Substitutions in a minibinder against a cadherin domain-containing protein

The target was a cadherin domain-containing protein from an Oscillospiraceae bacterium.

Target sequence: MNENISPPPETGTGYLVVQVTTANNAIPLANAAVTIRESDGGTVLYELRSGPDGRTDRVGLSAPPRSLSMSPSENRPYALYNIEVRLSDYENAFYQNVPVFDGITAIQQANLRPTPENGSPGDFTLNDGQQFEGEEPKLWRG

Starting binder sequence: GPPRVVKEATAELENVSSDIEVSAEAVGQKRGDVEAEILELEPLDDGKTRVRLRVTLPADLHNAIVLVKLKNPGADGKPANLVLLNDQ

The two are predicted to dock like this:
């Protein structure tokens, strides 16, 4: 695990897709507003919309180059980003510290909760729900 | 317990001592269900070491990244953080 959070030069590029759904991921939600920020909560990097299948466009994000993971270093092999998802009639959702790896697509599942009938929406924050797709390197059966 | 599978990975790493320690975790999902062990350390002519790893993980852990931390004991104990994709 990371022992030091000092960021390395981020010359690598990872990718992120947000998949917006409801009903335990069974129903895609279109036209949700998705904001992606640096992990410190400041700089907005992307403002996206989910499409008819619930997915945003795939976007590129800076990440430490994969080569840093091949030798001893102080640095984590990924960069962290925050995601905010908003859609009318649903509670806002926040996903903090989403890891993005050089050369790998992170897919953040965003399963939204309907706003309560009384119209008193709450925000909620989750710290999981990521899946990853890519080509290298992989685990294999020997 | 839940069904588990055994997989392998190989990496060529610098600065590997014979007593290097290994641990593993899955990113973005519950921790504690992934284990790693070193099967073989083979010194290479270029000064690197070929490390062969066994990784044991839940059979239903799909599309996950396994981080394998390899750390020499002692003062130079900075880890390598090997990134491995398990895409089933």
């Amino acid at each position: 695990m990371n022992e030091n959070i000092s960021p390395p030069p981020e010359t690598g590029t990872g990718y992120l897709v947000v998949q917006v759904t409801t009903a335990n991921n069974a129903i895609p939600l279109a036209n949700a507003a998705v904001t992606i920020r640096e992990s410190d909560g400041g700089t907005v990097l992307y403002e996206l919309r989910s499409g008819p299948d619930g997915r945003t466009d795939r976007v590129g994000l800076s990440a430490p180059p994969r080569s840093l993971s091949m030798s001893p270093s102080e640095n984590r092999p990924y960069a962290l980003y925050n995601i905010e998802v908003r859609l009318s009639d649903y509670e806002n959702a926040f996903y903090q510290n989403v890891p993005v790896f050089d050369g790998i697509t992170a897919i953040q599942q965003a399963n939204l909760r309907p706003t309560p009938e009384n119209g008193s929406p709450g925000d909620f924050t989750l710290n999981d729900g990521q899946q990853f797709e890519g080509e290298e390197p992989k685990l294999w059966r020997g | 317990g839940p069904p588990r599978v055994v997989k392998e990975a190989t990496a060529e790493l610098e600065n590997v001592s014979s007593d290097i320690e290994v641990s593993a975790e899955a990113v973005g999902q519950k921790r504690g269900d992934v284990e790693a062990e070193i099967l073989e350390l083979e010194p290479l002519d270029d000064g690197k070491t070929r490390v062969r790893l066994r990784v044991t993980l839940p059979a239903d852990l799909h599309n996950a990244i396994v981080l394998v931390k390899l750390k020499n004991p002692g003062a130079d104990g900075k880890p390598a953080n090997l990134v491995l994709l398990n895409d089933q």

All structures and outcomes were computed rather than measured, with each effect judged by comparing predicted interfaces.

The first candidate carried valine in place of the binder's Glu25 and phenylalanine in place of Asn63, and it ranked far worse than the starting design. Glu25 had made no stable contact, whereas Asn63 had rested against target Gln131 and formed a backbone hydrogen bond with target Phe132. The candidate could not be placed reliably on the target, so the cause remained uncertain, and the starting design stayed the incumbent.

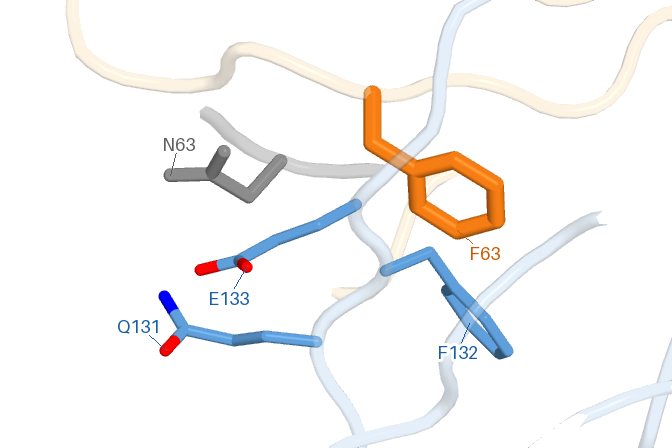
Phenylalanine in place of Asn63, overlaid on the earlier pose, with the old side chain in gray, the new one in orange and target Gln131, Phe132 and Glu133 in blue. Throughout, dashed lines are the polar contacts of just the one model drawn; the text counts only contacts that most of the models share.

With phenylalanine in place of Val5 and leucine in place of Ala64, the modelled interface deteriorated. Ala64, in the fifth strand, had grazed target Phe132, but neither new side chain engaged the target. In the binder's first strand, Lys7 lost contact with target Leu139 and Glu8 lost its backbone hydrogen bond to target Trp140. The added bulk may have disturbed these first-strand contacts indirectly.

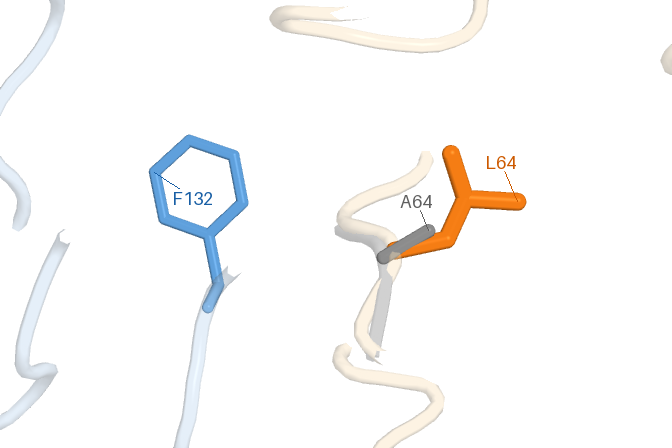
Leucine in place of Ala64, shown with target Phe132.

Histidine in place of Asn81, together with glutamate in place of Asp87, was computed to be favorable. His81, in the sixth strand, kept the asparagine's contact with target Pro77 and added backbone hydrogen bonding to target Ser69. Glu87 preserved the salt bridge to target Lys138 with a longer side chain. The new bonding offered a plausible explanation, although neither substitution was tested alone. Both were carried forward in the new incumbent.

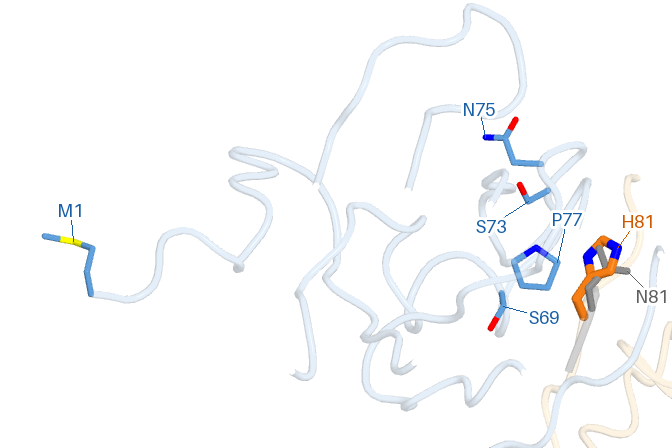
Histidine in place of Asn81, with target Ser69, Ser73, Asn75 and Pro77.

The next candidate had leucine in place of Glu14 and asparagine in place of Gln29, and the predicted effect was negative. In one binder loop, Leu14 only brushed target Met70 to Pro72, where the glutamate had made no stable contact. In another, Gln29 had hydrogen-bonded to the backbone of target Gln130. Asparagine, one methylene shorter, lost that bond, perhaps for lack of reach.

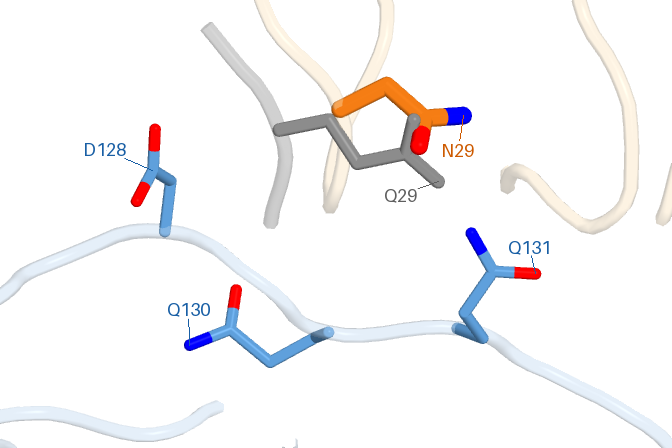
Asparagine in place of Gln29, with target Asp128, Gln130 and Gln131.

Methionine in place of Lys78 and threonine in place of Val83 made the modelled interface deteriorate sharply. Met78 stayed against target Ser73 and Glu74 but lost Pro72. Val83, in the sixth strand, had touched target Pro77 and Phe101, and threonine kept only the latter. Threonine resembles valine in shape but exchanges a methyl for a hydroxyl, which probably suited this nonpolar patch poorly.

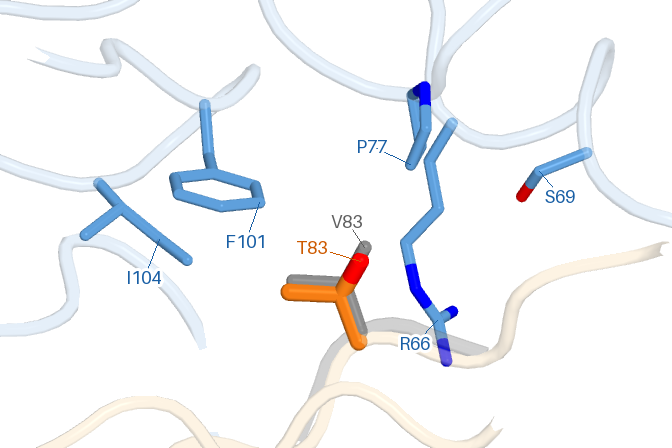
Threonine in place of Val83, with target residues including Pro77, Phe101 and Ile104.

A candidate with tyrosine in place of Asn63 and arginine in place of Leu85 ranked far worse. Tyr63 still touched target Gln131 but lost the backbone bond to Phe132. Leu85 had lain against target Phe132, Gly134 and Lys138 while its backbone paired with Pro137 and Leu139. Arginine gave up that pairing, instead touching target Ile104 and Pro137 and bonding to Trp140. It also brought a positive charge near target Arg66, so repulsion may have added to the cost.

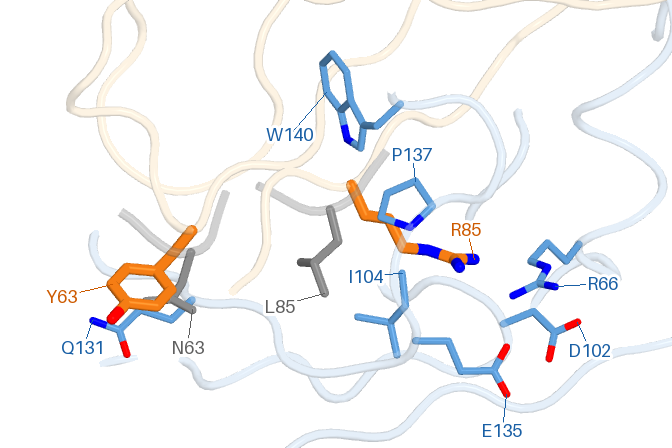
Arginine in place of Leu85 and tyrosine in place of Asn63, with target Arg66, Ile104, Gln131, Pro137 and Trp140.

For arginine in place of Lys30 and lysine in place of Leu82, the predicted effect was strongly negative. Position 30 lost a marginal contact with target Asp128. Leu82 had made a hydrophobic contact with target Met70, whereas lysine hydrogen-bonded to target Ser73. The binder shifted and shed first-strand contacts, losses that the new polar bonds apparently did not offset.

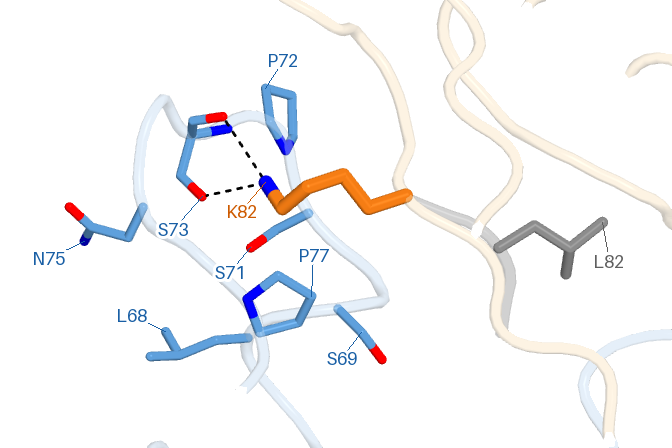
Lysine in place of Leu82, with the old binder overlaid on the new pose near target Ser69, Ser71, Pro72 and Ser73.

Alanine in place of Lys7 with valine in place of Asn63 was computed to be unfavorable. The long lysine side chain had reached both Leu139 and Trp140 of the target, while alanine reached only Leu139. Val63 lost the asparagine's contacts with target Gln131 and Phe132. Like the aromatic replacements before it, this suggested that asparagine suited position 63, although a second substitution confounded each comparison.

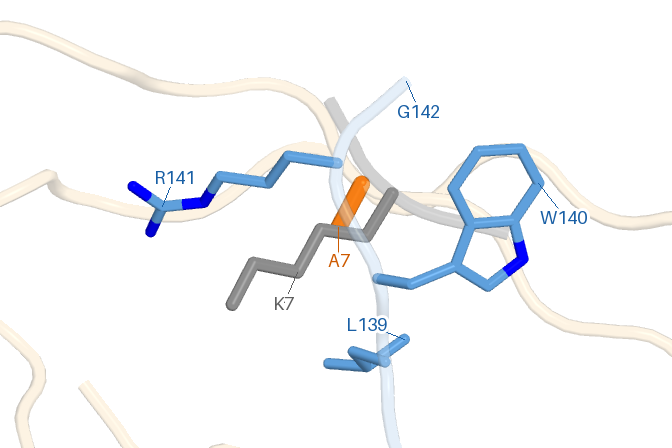
Alanine in place of Lys7, with target Leu139, Trp140, Arg141 and Gly142.

When glycine stood in place of Leu57 and glutamine in place of Ile65, the modelled interface deteriorated greatly. Ile65, in the fifth strand, had met a hydrophobic cluster of target Phe101, Ile104 and Phe132. Glutamine kept the two aromatic contacts but lost Ile104, and the binder moved. An amide was probably a poor match for this cluster. Leu57 had only grazed target Leu139, but removing its side chain may also have loosened the binder's fourth strand.

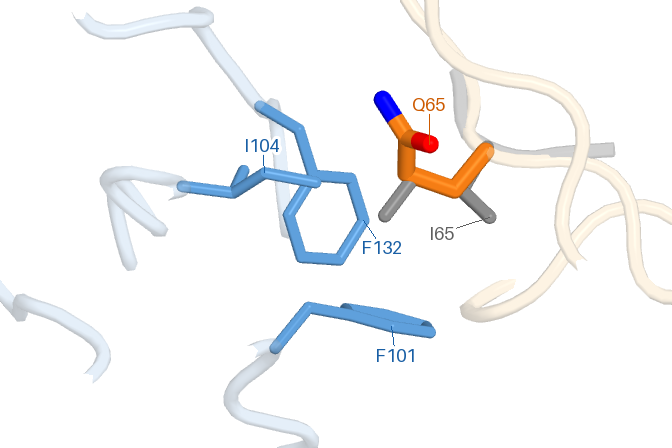
Glutamine in place of Ile65, with target Phe101, Ile104 and Phe132.

The candidate bearing arginine in place of Glu8 and lysine in place of Leu67 ranked far worse. Glu8 had paired with the backbone of target Trp140 and touched both that residue and Gly142, while Leu67 had rested on target Pro77. Both substitutions added positive charge at the interface, but without a dependable pose the outcome could not be traced to particular contacts.

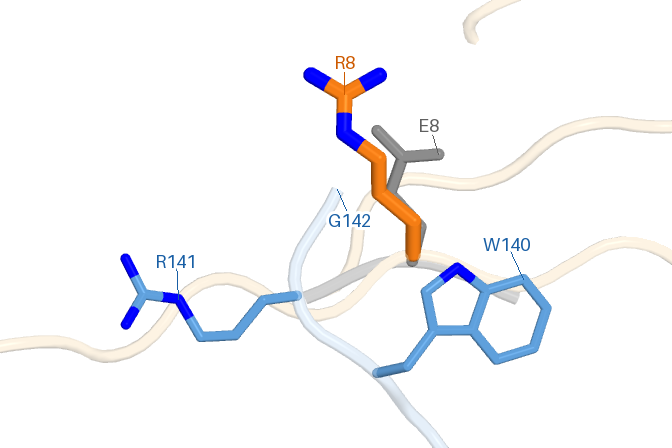
Arginine in place of Glu8, overlaid on the earlier pose beside target Trp140, Arg141 and Gly142.

Tyrosine in place of Gln29 and glutamate in place of Leu85 were together computed to be highly unfavorable. Tyr29 still bonded to target Gln130, now through its own backbone, and leaned on Gln131. Glu85 lost the leucine's nonpolar contacts and backbone pairing, merely skimming target Glu136 and Lys138 as the pose changed. A carboxylate was probably ill suited to a site bordered by a phenylalanine and several target glutamates.

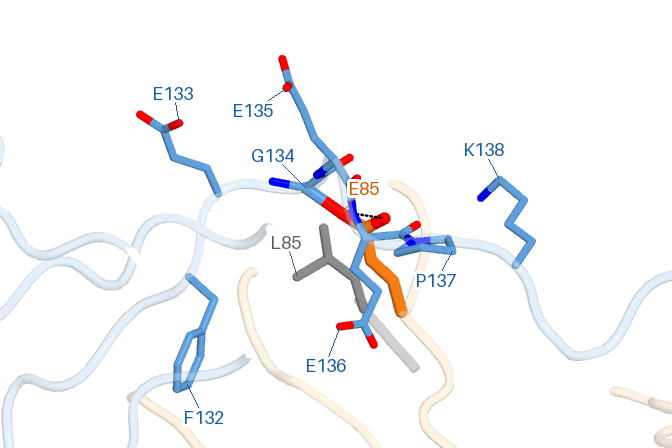
Glutamate in place of Leu85, with the target segment from Phe132 to Lys138.

Restoring asparagine in place of His81, with phenylalanine in place of Glu87, had a negative predicted effect. Asn81 held neither Ser69 nor Pro77 of the target. Phe87 could not form the salt bridge to target Lys138 and only brushed Glu136, and the binder shifted. The result was consistent with the earlier gain at these two positions but did not separate their contributions.

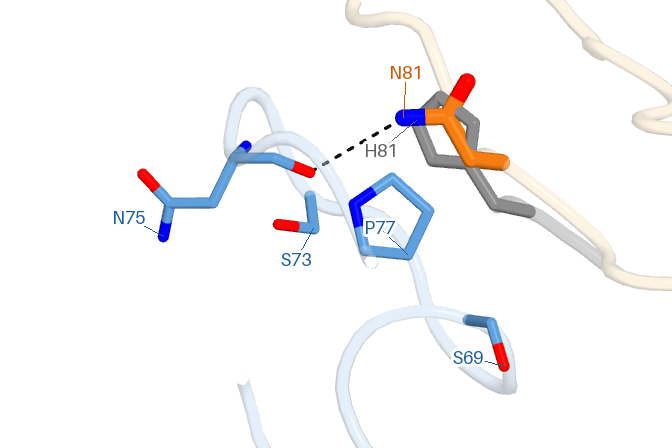
Asparagine in place of His81, with target Ser69, Ser73, Asn75 and Pro77.

With leucine in place of Glu12 and glutamate in place of Gly28, the candidate ranked worse. Position 12 remained at the fringe of target Met70. Gly28 had formed backbone hydrogen bonds with target Gly129 and Gln130, and both disappeared. Glycine permits backbone angles and close approaches that other residues resist, which this loop may have needed.

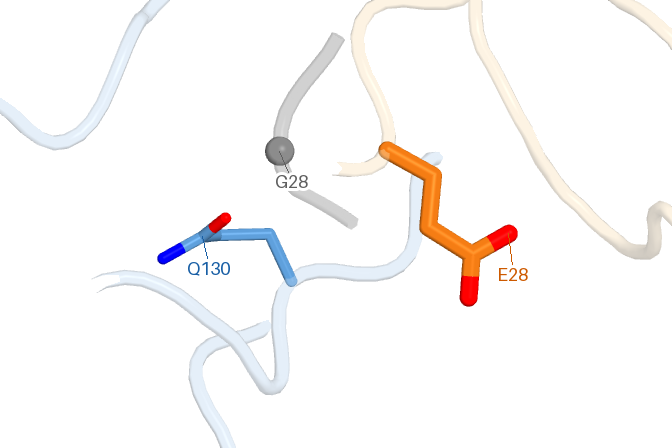
Glutamate in place of Gly28, shown with target Gln130.

Leucine in place of Glu14 was then combined with lysine in place of Pro73, and the modelled interface improved. Unlike the glutamate, Leu14 formed a backbone hydrogen bond with target Met70, while position 73 made no stable contact before or after. Binder Ala80 took over from Lys78 against target Pro72, although Leu67 lost target Pro77 and Pro79 lost its bond to target Ser73. Leu14 had earlier appeared in an unfavorable pair, so either Asn29 had masked a benefit or removing the loop proline mattered here. Both substitutions passed into the new incumbent.

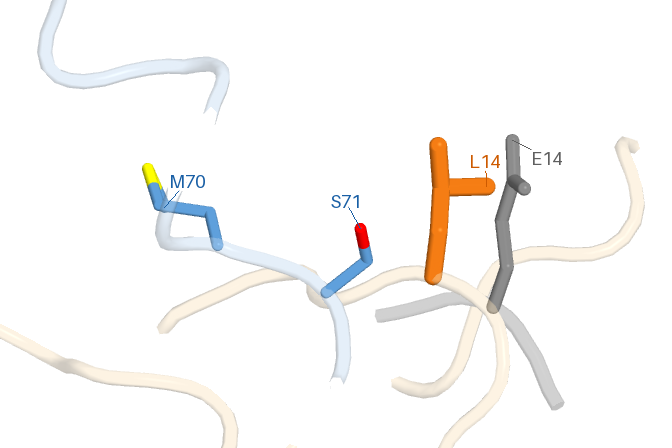
Leucine in place of Glu14, with target Met70 and Ser71.

Lysine in place of Glu8 and asparagine in place of Leu85 produced a large negative predicted effect. Lys8 kept the backbone pairing with target Trp140, and Asn85 kept that with target Pro137 and Leu139 while adding a bond to Gly134. However, the leucine's side-chain contacts, including those with target Ile104 and Phe132, were gone, and binder Ile65 also lost Ile104. This suggested that position 85 needed hydrophobic bulk as well as hydrogen bonds, though the charge reversal at position 8 may have contributed.

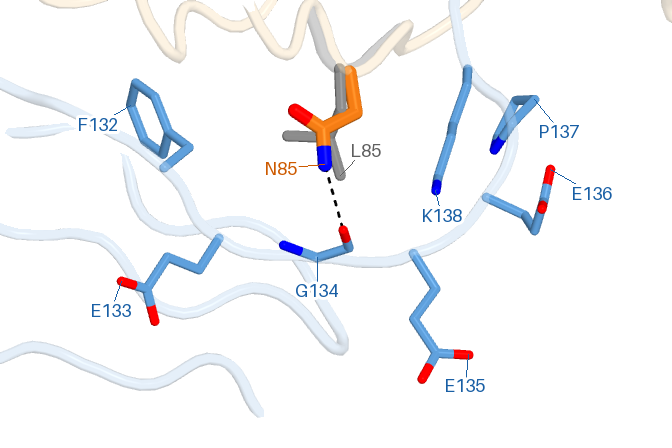
Asparagine in place of Leu85, with target residues Phe132 through Lys138.

Alanine in place of Val6 and tyrosine in place of Pro79 left the modelled interface about as favorable as before. Neither residue at position 6 engaged the target. Tyr79 turned a glancing contact into a backbone bond with target Ser73. The first strand changed partners, with Glu8 bonding to target Arg141 instead of Trp140 and Thr10 bonding to target Leu139. Gains and losses may have cancelled, and the incumbent was retained.

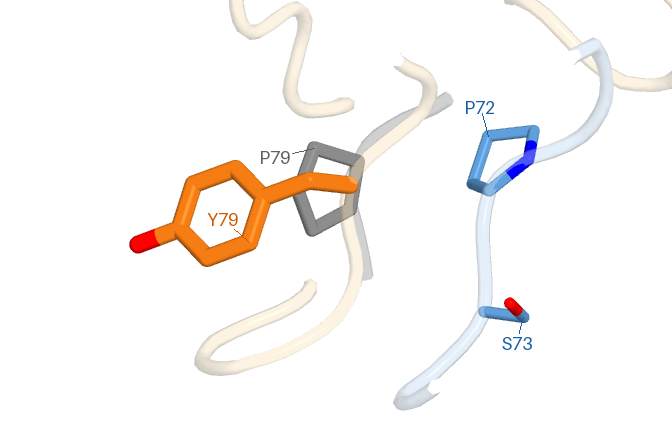
Tyrosine in place of Pro79, with target Pro72 and Ser73.

Glutamine in place of Asn72, paired with leucine in place of Asn86, was computed to be unfavorable. Position 72 lost a faint contact with target Pro72. Asn86, at the end of the sixth strand, had touched target Leu139, whereas leucine lay against Trp140. Binder Glu8 lost its hydrogen bonds to that tryptophan, so the new contact may have come at the first strand's expense.

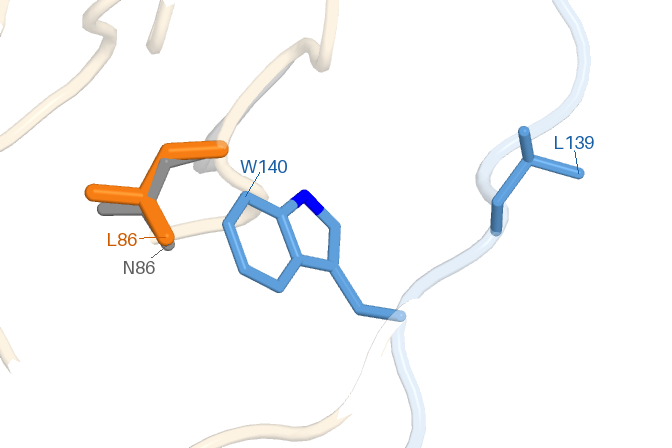
Leucine in place of Asn86, with target Leu139 and Trp140.

A candidate with glutamine in place of Lys30 and tryptophan in place of Leu57 ranked far worse. Lys30 had lain against target Asp128, a complementary charge, and glutamine lost that contact. Binder Gln29 gained contacts with target Gly129 and Gln131, but first-strand contacts with Leu139 and Trp140 were lost. Neither residue at position 57 engaged the target. The contacts did not fully explain so large a decline, and the tryptophan may have strained the binder's own fold.

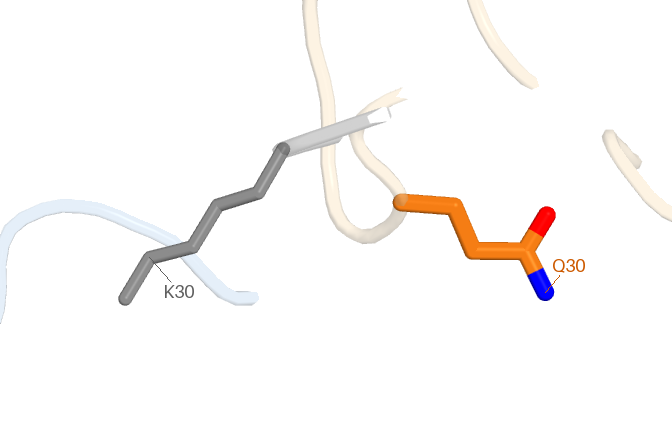
Glutamine in place of Lys30, with the old binder overlaid on the new pose and no target residue near enough to be drawn.

The best design overall carried leucine in place of Glu14, lysine in place of Pro73, histidine in place of Asn81 and glutamate in place of Asp87. It ranked far better than the starting design, and its interface was predicted with confidence.

Final binder sequence: GPPRVVKEATAELLNVSSDIEVSAEAVGQKRGDVEAEILELEPLDDGKTRVRLRVTLPADLHNAIVLVKLKNKGADGKPAHLVLLNEQ

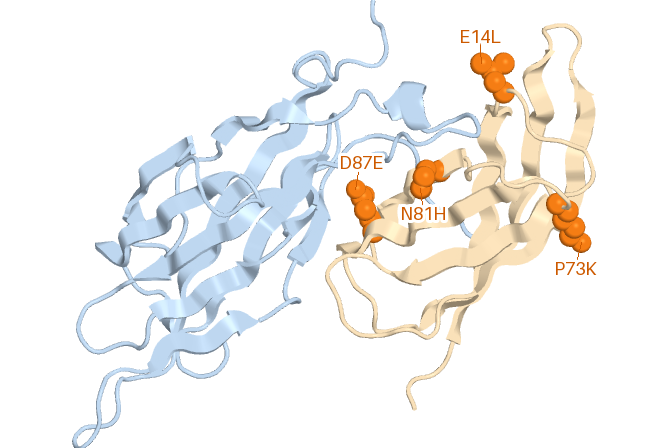
The final complex, with the target in pale blue, the binder in pale orange and the side chains that differ from the start as orange spheres.

Because substitutions came in pairs, the preferences of single positions remained inferences. The predictions favored a binder with nonpolar side chains at the center of its interface: Ile65 and Leu85 against target Ile104 and Phe132, and Val83 against target Pro77 and Phe101. Around this center they favored backbone hydrogen bonds, from Glu8 to target Trp140, Gly28 to target Gly129 and Gln130, Asn63 to target Phe132, and Leu85 to target Pro137 and Leu139. At the edges they favored His81 bonding to target Ser69 together with an acidic Glu87 facing target Lys138, and Leu14 beside target Met70 together with lysine at binder position 73.

The predictions also favored keeping the long side chains of the binder's Lys7, Gln29 and Lys30, and the leucines at positions 57 and 82. They disfavored candidates with polar or charged residues at positions 65, 82, 83 or 85, aromatic or aliphatic replacements for Asn63, glutamate in place of Gly28, or leucine in place of Asn86. Above all, they favored preserving hydrophobic contacts and backbone pairing over exchanging them for new side-chain hydrogen bonds.